# Shaping a nanobody against a DUF4412 protein

The target is a DUF4412 domain-containing protein from Bacteroidota, possibly a single domain of the full protein. The site lies across several β-strands and nearby loops, mixing aromatic and aliphatic side chains with charged ones.

Target sequence: MKKYFFLFALALPLSLWAQYLLPNEEIIYSFETKAGKKMTLVKDKQDEYIQYRFGSKNHVDMEFPAERTKDSWKKFKYKSYMRGGGKQNAAMELNYLTFTNKGYQYQLYKTYYAEDGSYNTGITVTDSKGKETEIPGIYKTIKGCICNLEESALIEKEDTGL

Starting nanobody (VHH): QLQLVESGGGLVQAGGSLRLSCTASGFTLYMGWFRQGPGKEREFVASIDVMRDKTYYADSVKGRFTISRDNAKNTLYLQMNSLKSEDTAVYYCAASPRVGPVAPTKTKDFAYWGKGTRVTVSS

Folding the sequences together gives this model.
């Protein structure tokens, strides 16, 4: 048996990782968590829906919303704050996407602070009693940007008043 | 650099109310109140996270105290109702220009501190 047969067989398993992306979809934002899970936020290429997915290689733990309709855009709230650096204040870029599913609040975050060069991504989950649990992401695994939602007319945006 | 100036402390009878204010001279994202009673360590009272639009309370004050912020005036408030003698303390305003992924309830979550305002609750 030549080594080429072994390499051909390894290529087949890698195609299974694309199961979070349907042919009509594109990735808005994705990352791998420190616990070995993956978050993927996708939309229909014609903007017919947006969907959050979270799970492992062999199992999707959650898809939100379940319905792939135009109304899905109304289930999310986008909030951001961006400040360029100046004499008195360092630059920062803060992006959040929030939804509620079955009484739990989920908040995707991507933050940058020029003051100390810190970059962070992950998910904060808040239960019905207000207890917060962090699911930290691996920053270098990011694809896309939550910030791409800033230009969307379909998603609700919140002003910080800052 | 960032300055925090508390006001509104004073003497009040048990069951009464008092409103504390704190004005920040610059940008903040976390703001909160801590207190230090006689012979005690500084303890968390309440905080507010501007970006996540959430408020947090110590169990001992929940339902009696309300934290709020006027972002335009850069001013933090603590409305204290149904005051008890145990609420007697120096109250400190605290702030940070950063946010974390979870509740800002510990002293290490806040980079800047005011000088404090004294609240005395008499029986």
């Amino acid at each position: 048996m030549k080594k080429y047969f072994f390499l051909f067989a390894l290529a087949l398993p890698l195609s299974l990782w694309a199961q979070y992306l349907l042919p009509n979809e594109e990735i808005i934002y994705s990352f791998e968590t420190k616990a070995g899970k993956k978050m993927t936020l996708v939309k229909d290429k014609q903007d017919e829906y947006i969907q959050y997915r979270f799970g492992s290689k062999n199992h999707v733990d959650m898809e939100f919303p379940a319905e792939r309709t135009k109304d899905s855009w109304k289930k999310f709230k986008y909030k951001s704050y961006m400040r360029g650096g100046g004499k008195q204040n360092a630059a920062m870029e803060l992006n959040y996407l929030t939804f509620t599913n079955k009484g739990y609040q989920y908040q995707l975050y991507k933050t940058y602070y020029a003051e100390d060069g810190s970059y962070n991504t992950g998910i904060t989950v808040t239960d019905s009693k207000g207890k917060e649990t962090e699911i930290p992401g691996i920053y270098k695994t990011i694809k896309g940007c939550i910030c791409n939602l800033e230009e969307s007319a379909l998603i609700e945006k919140e002003d910080t008043g800052l | 650099q960032l300055q925090l100036v508390e006001s509104g402390g004073g003497l009040v009878q048990a069951g009464g109310s008092l409103r504390l204010s704190c004005t920040a001279s610059g940008f903040t994202l976390y703001m909160g109140w801590f207190r230090q009673g006689p012979g005690k360590e500084r303890e968390f009272v309440a905080s507010i996270d501007v970006m996540r639009d959430k408020t947090y309370y110590a169990d001992s004050v929940k339902g009696r105290f309300t934290i709020s912020r006027d972002n335009a005036k850069n001013t933090l408030y603590l409305q204290m109702n149904s005051l008890k003698s145990e609420d007697t303390a120096v109250y400190y305003c605290a702030a940070s220009p950063r946010v974390g992924p979870v509740a800002p309830t510990k002293t290490k979550d806040f980079a800047y501190w005011g000088k404090g305002t004294r609240v005395t609750v008499s029986s």

All structures and binding effects described here are computed, not measured. Residues are numbered sequentially along each chain, without an antibody numbering scheme. Every swap is in the binder, and each mutant is compared with its parent, the best design so far.

## The binder's aromatic and basic side chains

What does F27→Y + K54→T + R98→W do? Predicted binding is much weaker, and the mutant cannot be placed reliably on the target. In the parent, F27 rests against target Y81, R83, M92 and L162, while K54 and R98 form salt bridges with target E132 and D116, respectively. Removing both positive charges may be costly.

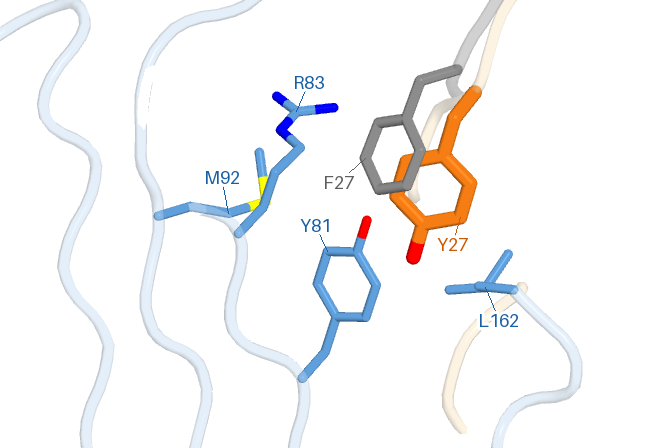
F27→Y overlaid on the parent's pose near target Y81, R83, M92 and L162, with the old side chain gray, the new one orange and target residues blue. Each close-up shows one of several predicted models, with close polar atoms joined by dashes; only those that persist from model to model count as bonds in the text.

How about R52→Y + R98→Y + P101→R + A103→T? This set is expected to hurt badly, leaving no dependable pose. Tyrosines cannot replace the arginines' salt bridges to target E132 and D116, and a long arginine may fit poorly where P101 meets target Y109 and E134.

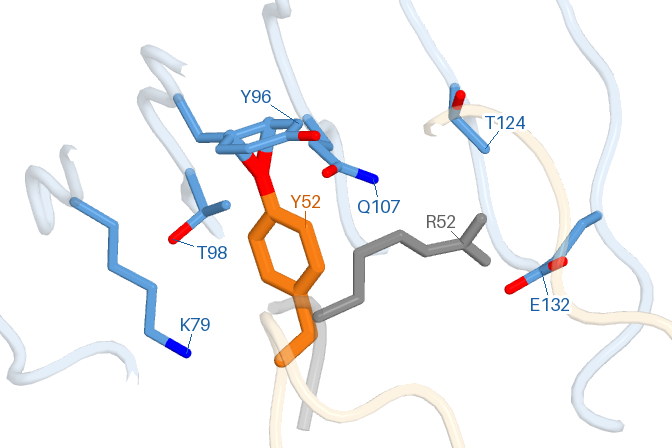
R52→Y among target Y96, Q107 and E132.

Where does F27→L + R98→H + P101→S lead? To far weaker predicted binding and an uncertain complex. Histidine is shorter than arginine and mostly neutral, so it probably pairs poorly with target D116, while the other swaps reduce nonpolar surface.

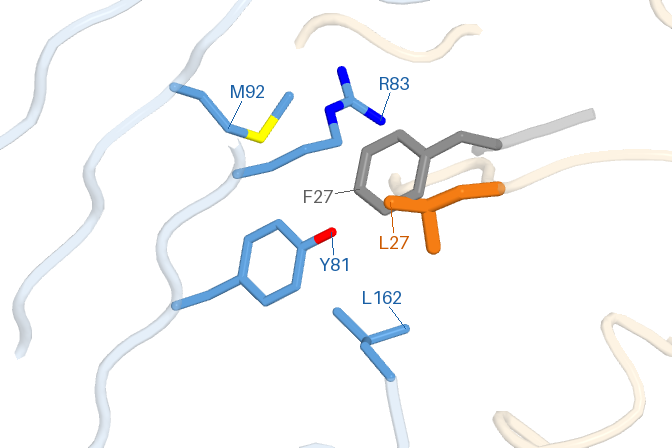
F27→L beside target Y81, R83, M92 and L162.

What follows from F27→L + K54→A + R98→L + V99→I? Predicted binding is again much weaker. No trustworthy structure emerges, but alanine and leucine cannot supply the salt bridges of K54 and R98, or K54's hydrogen bonds to target Q105 and T126.

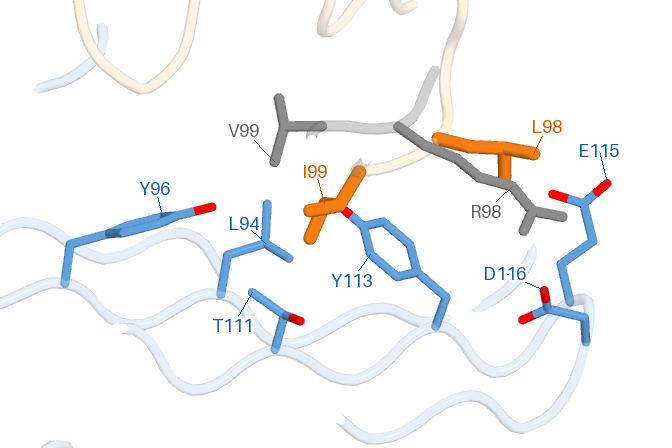
R98→L + V99→I overlaid on the parent's pose near target Y113, E115 and D116.

## The target's tail and acidic loop

What does V50→I do alone? It is expected to hurt greatly, and the binder's placement becomes unclear. V50 touches L162, the target's last residue, and isoleucine adds only one carbon. That contact does not explain so large an effect.

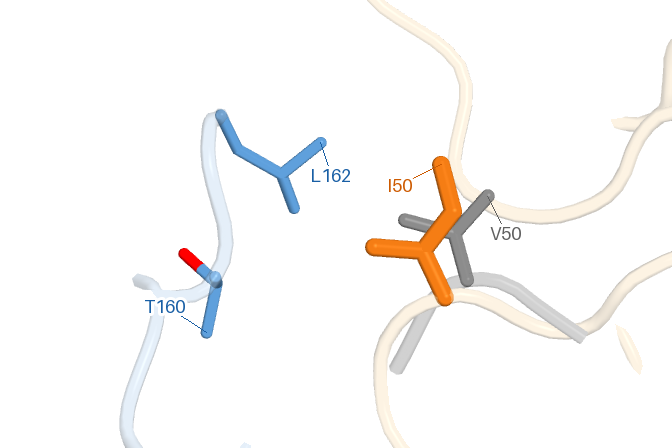
V50→I next to target T160 and L162.

How does Y56→N + P97→I + R98→E fare? Its predicted binding is weaker. N56 loses the tyrosine's hydrogen bond and packing with target E132. The binder shifts, with I97 making a backbone hydrogen bond to target R83. E98 pairs with that same arginine, but it leaves target D116 and sits near target E115, where like charges may repel.

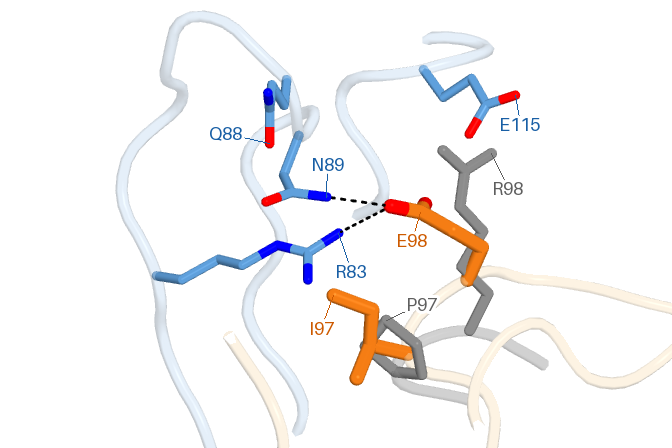
R98→E + P97→I near target R83 and E115, with the parent overlaid on the new pose.

And V50→W + M51→F + S96→G + V102→L? Together they are expected to hurt. W50 reaches target Y81 and T160, and L102 spreads onto target T133 and E134, but binder F27 loses target R83 and M92. Added bulk may displace existing packing even as it creates more.

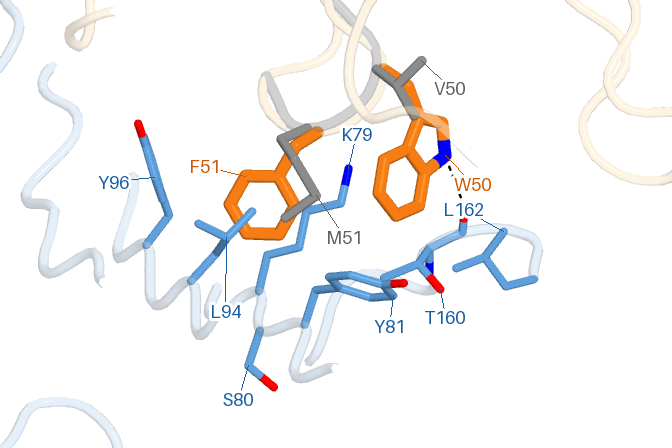
M51→F + V50→W by target Y81, L94, Y96, T160 and L162.

## Along the target's strands

What happens with P101→A? Predicted binding is stronger, and this mutant becomes the parent. Alanine keeps the packing against target Y109 and E134 and the backbone hydrogen bond to target T124. Binder R52 gains a hydrogen bond to target Q107, but the contacts at position 101 offer no explanation.

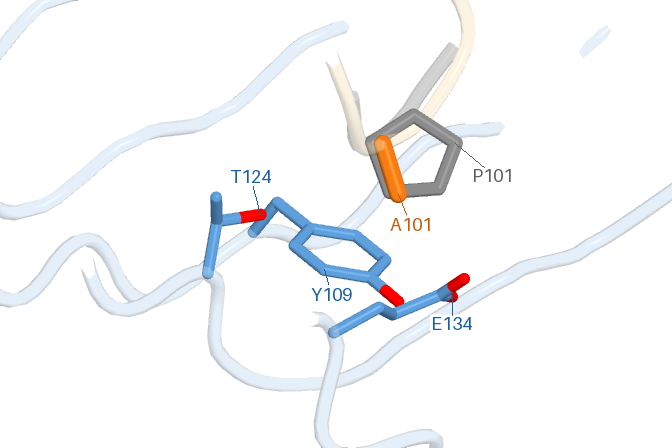
P101→A with target Y109, T124 and E134.

What about F27→Y + V50→T + R52→Y + Y56→E? These are expected to hurt severely, with no credible pose to inspect. E56 would put a negative charge beside target E132, and T50 a hydroxyl against nonpolar target L162. Either could contribute.

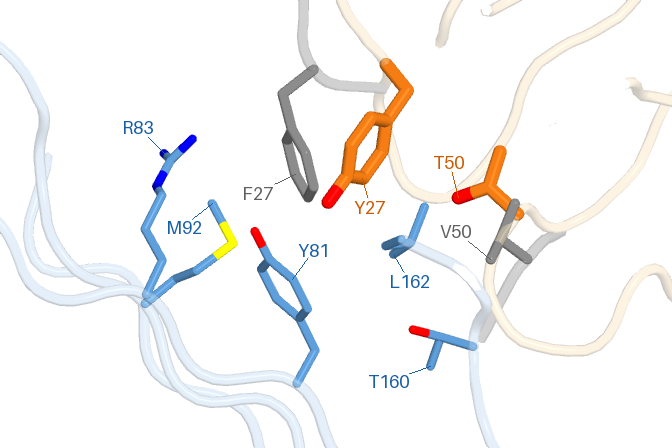
F27→Y + V50→T overlaid on the parent's pose near target Y81, M92 and L162.

Which way does Y30→I + V50→I + M51→F + A101→P go? It is expected to help, and all four swaps carry forward. Positions 50, 51 and 101 keep their partners, and I30 makes no lasting contact. Nearby, binder L29 gains packing against target Y81 and L162, suggesting that its loop settles differently. V50→I was unfavorable alone, so its effect seems to depend on context.

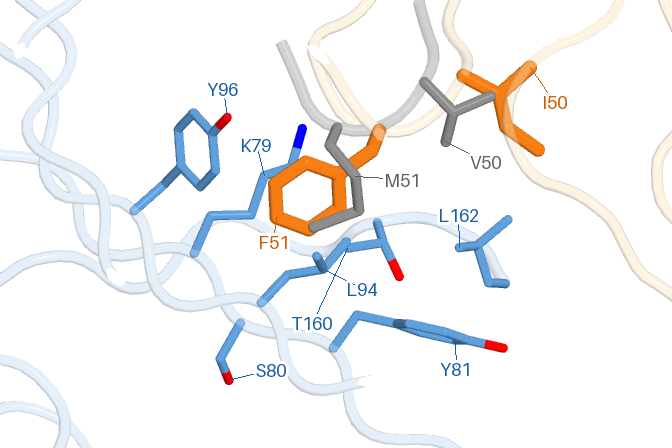
M51→F + V50→I among target K79, Y81, L94, Y96 and L162.

## Around the binder's CDR loops

Does T107→E change anything? Predicted binding is about the same, so the parent stays. Neither side chain engages the target steadily, which probably explains why the new charge is tolerated.

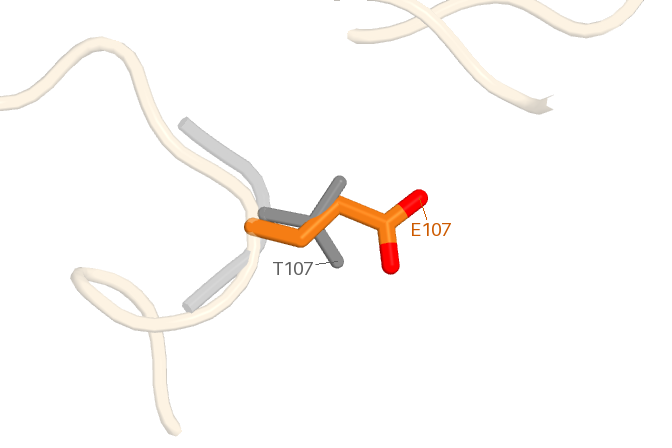
T107→E, with no target residue near enough to draw.

What comes of R52→G + Y56→K + R98→K + V102→I? Much weaker predicted binding, without a reliable complex. Glycine removes the side chain that reached target Y96, Q107 and E132. K98 stays positive but lacks arginine's broad hydrogen-bonding group, which may matter beside target D116 and S118.

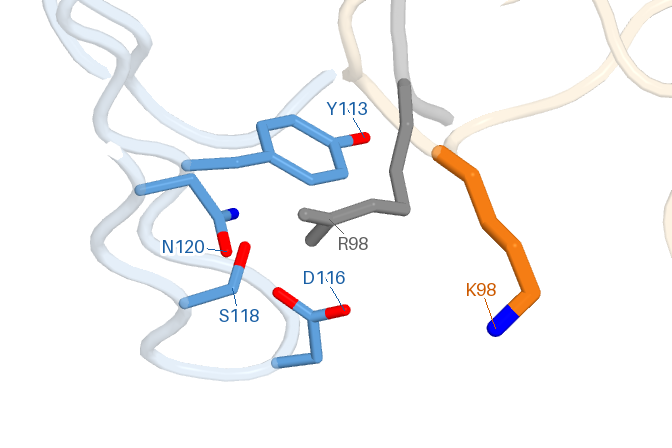
R98→K near target Y113, D116 and S118.

How does F27→V + F51→E + P97→Y compare? It is expected to hurt considerably. E51 forms a salt bridge with target K79 but gives up packing against target Y81, L94 and T160, while V27 loses target Y81 and L162. Y97's new contacts around target N89 apparently cannot make up for the lost hydrophobic packing.

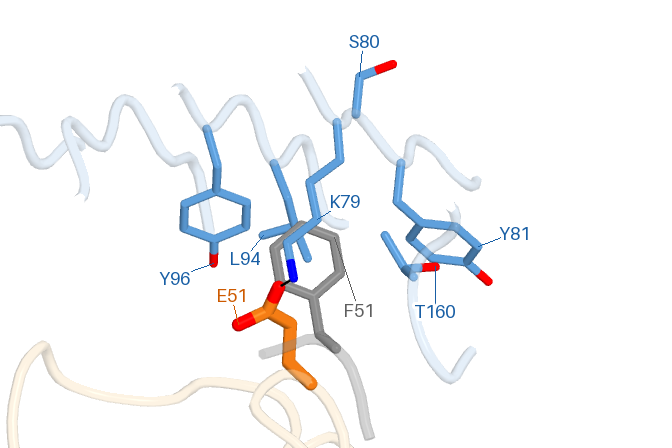
F51→E amid target K79, Y81, L94 and Y96.

And F51→D + R98→L + G100→A + P101→H? Predicted binding is far weaker, and the docking is unresolved. Aspartate would bring charge to a largely nonpolar patch, and leucine cannot pair with target D116, though the individual effects cannot be separated.

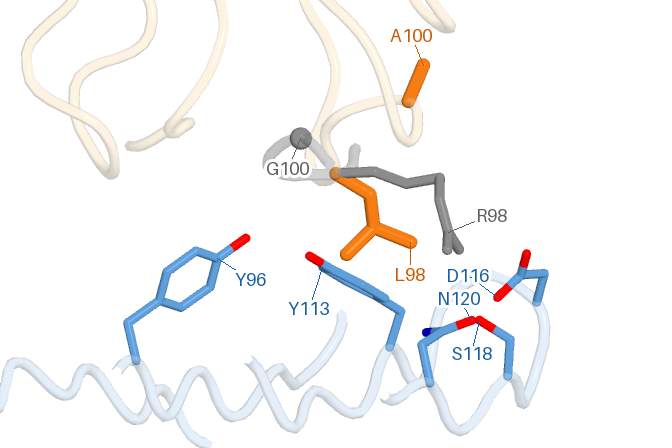
R98→L + G100→A overlaid on the parent's pose near target Y96, Y113 and D116.

## From target Y81 to Y113

What is the effect of I50→W + V99→A + V102→I? Here predicted binding is weaker. W50 adds contacts with target Y81 and T160, but binder L29 leaves target Y81 and L162 for other partners, and A99 no longer reaches target L94. Both W50 mutants rearrange contacts around binder F27 and L29, hinting at crowding.

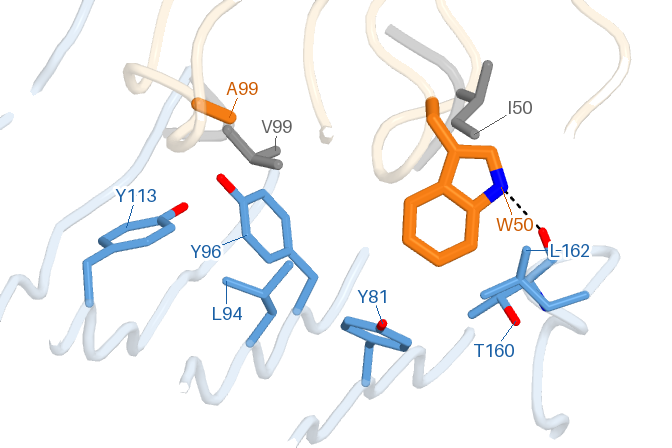
I50→W + V99→A with target Y81, L94, Y113 and L162.

How does F51→M + G100→V + K108→S turn out? Predicted binding is stronger, making this the parent. M51 covers nearly the same patch as phenylalanine, while V100 and S108 have no persistent target partners. Binder F27, L29 and R52 gain packing against target M92, L94 and Q107, respectively, so the benefit may be indirect. No single swap can take the credit.

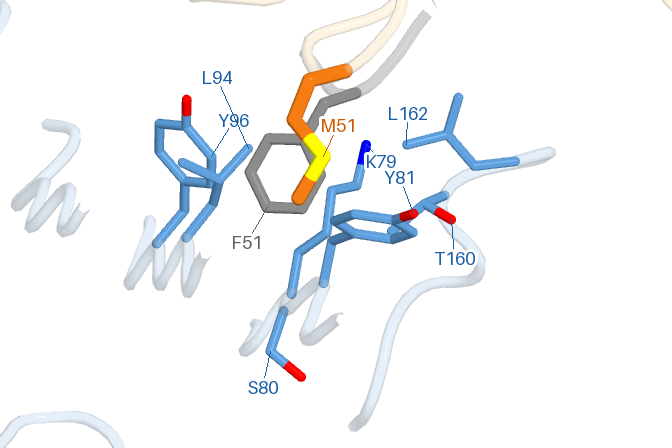
F51→M against target K79, Y81, L94, Y96 and T160.

What does R98→V do by itself? It is expected to hurt sharply. Valine still touches target Y113 but loses the salt bridges to target E115 and D116 and the hydrogen bond to target S118. This suggests that the arginine's polar interactions matter greatly, and that their loss contributed in earlier mutants.

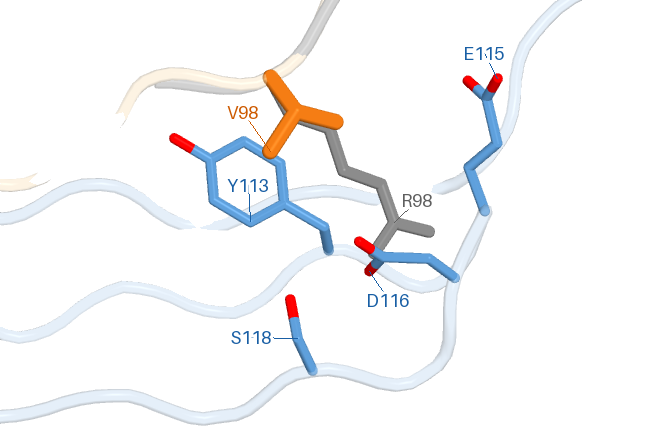
R98→V beside target Y113, E115, D116 and S118.

## The whole interface

The best design is the F51→M + G100→V + K108→S mutant. It differs from the start by Y30→I + V50→I + G100→V + K108→S, and its predicted binding is much stronger, with a confidently modelled interface.

Final sequence: QLQLVESGGGLVQAGGSLRLSCTASGFTLIMGWFRQGPGKEREFVASIDIMRDKTYYADSVKGRFTISRDNAKNTLYLQMNSLKSEDTAVYYCAASPRVVPVAPTKTSDFAYWGKGTRVTVSS

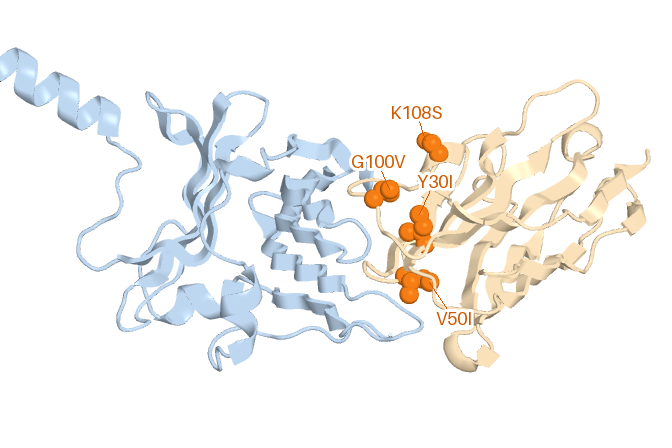
The final complex, with the target pale blue, the binder pale orange and side chains that differ from the start as orange spheres.

The predictions favor positive and hydrogen-bonding groups facing the target's acids. The clearest case is arginine at binder position 98, against target E115 and D116. Binder R52, K54 and Y56 surround target E132, although they were only changed alongside other residues.

The nonpolar patch of target Y81, M92, L94, Y96 and L162 is best matched by binder F27, L29, a medium aliphatic residue at 50, and methionine or phenylalanine at 51. Compact proline or alanine suits binder position 101, and the backbone at 51, 99, 101 and 103 supplies hydrogen bonds worth preserving.

The predictions argue against replacing binder R98 and, less directly, against acids at 51 or 56 and tryptophan at 50. Judge swaps in combination, since one that is expected to hurt alone can still belong to a design with stronger predicted binding.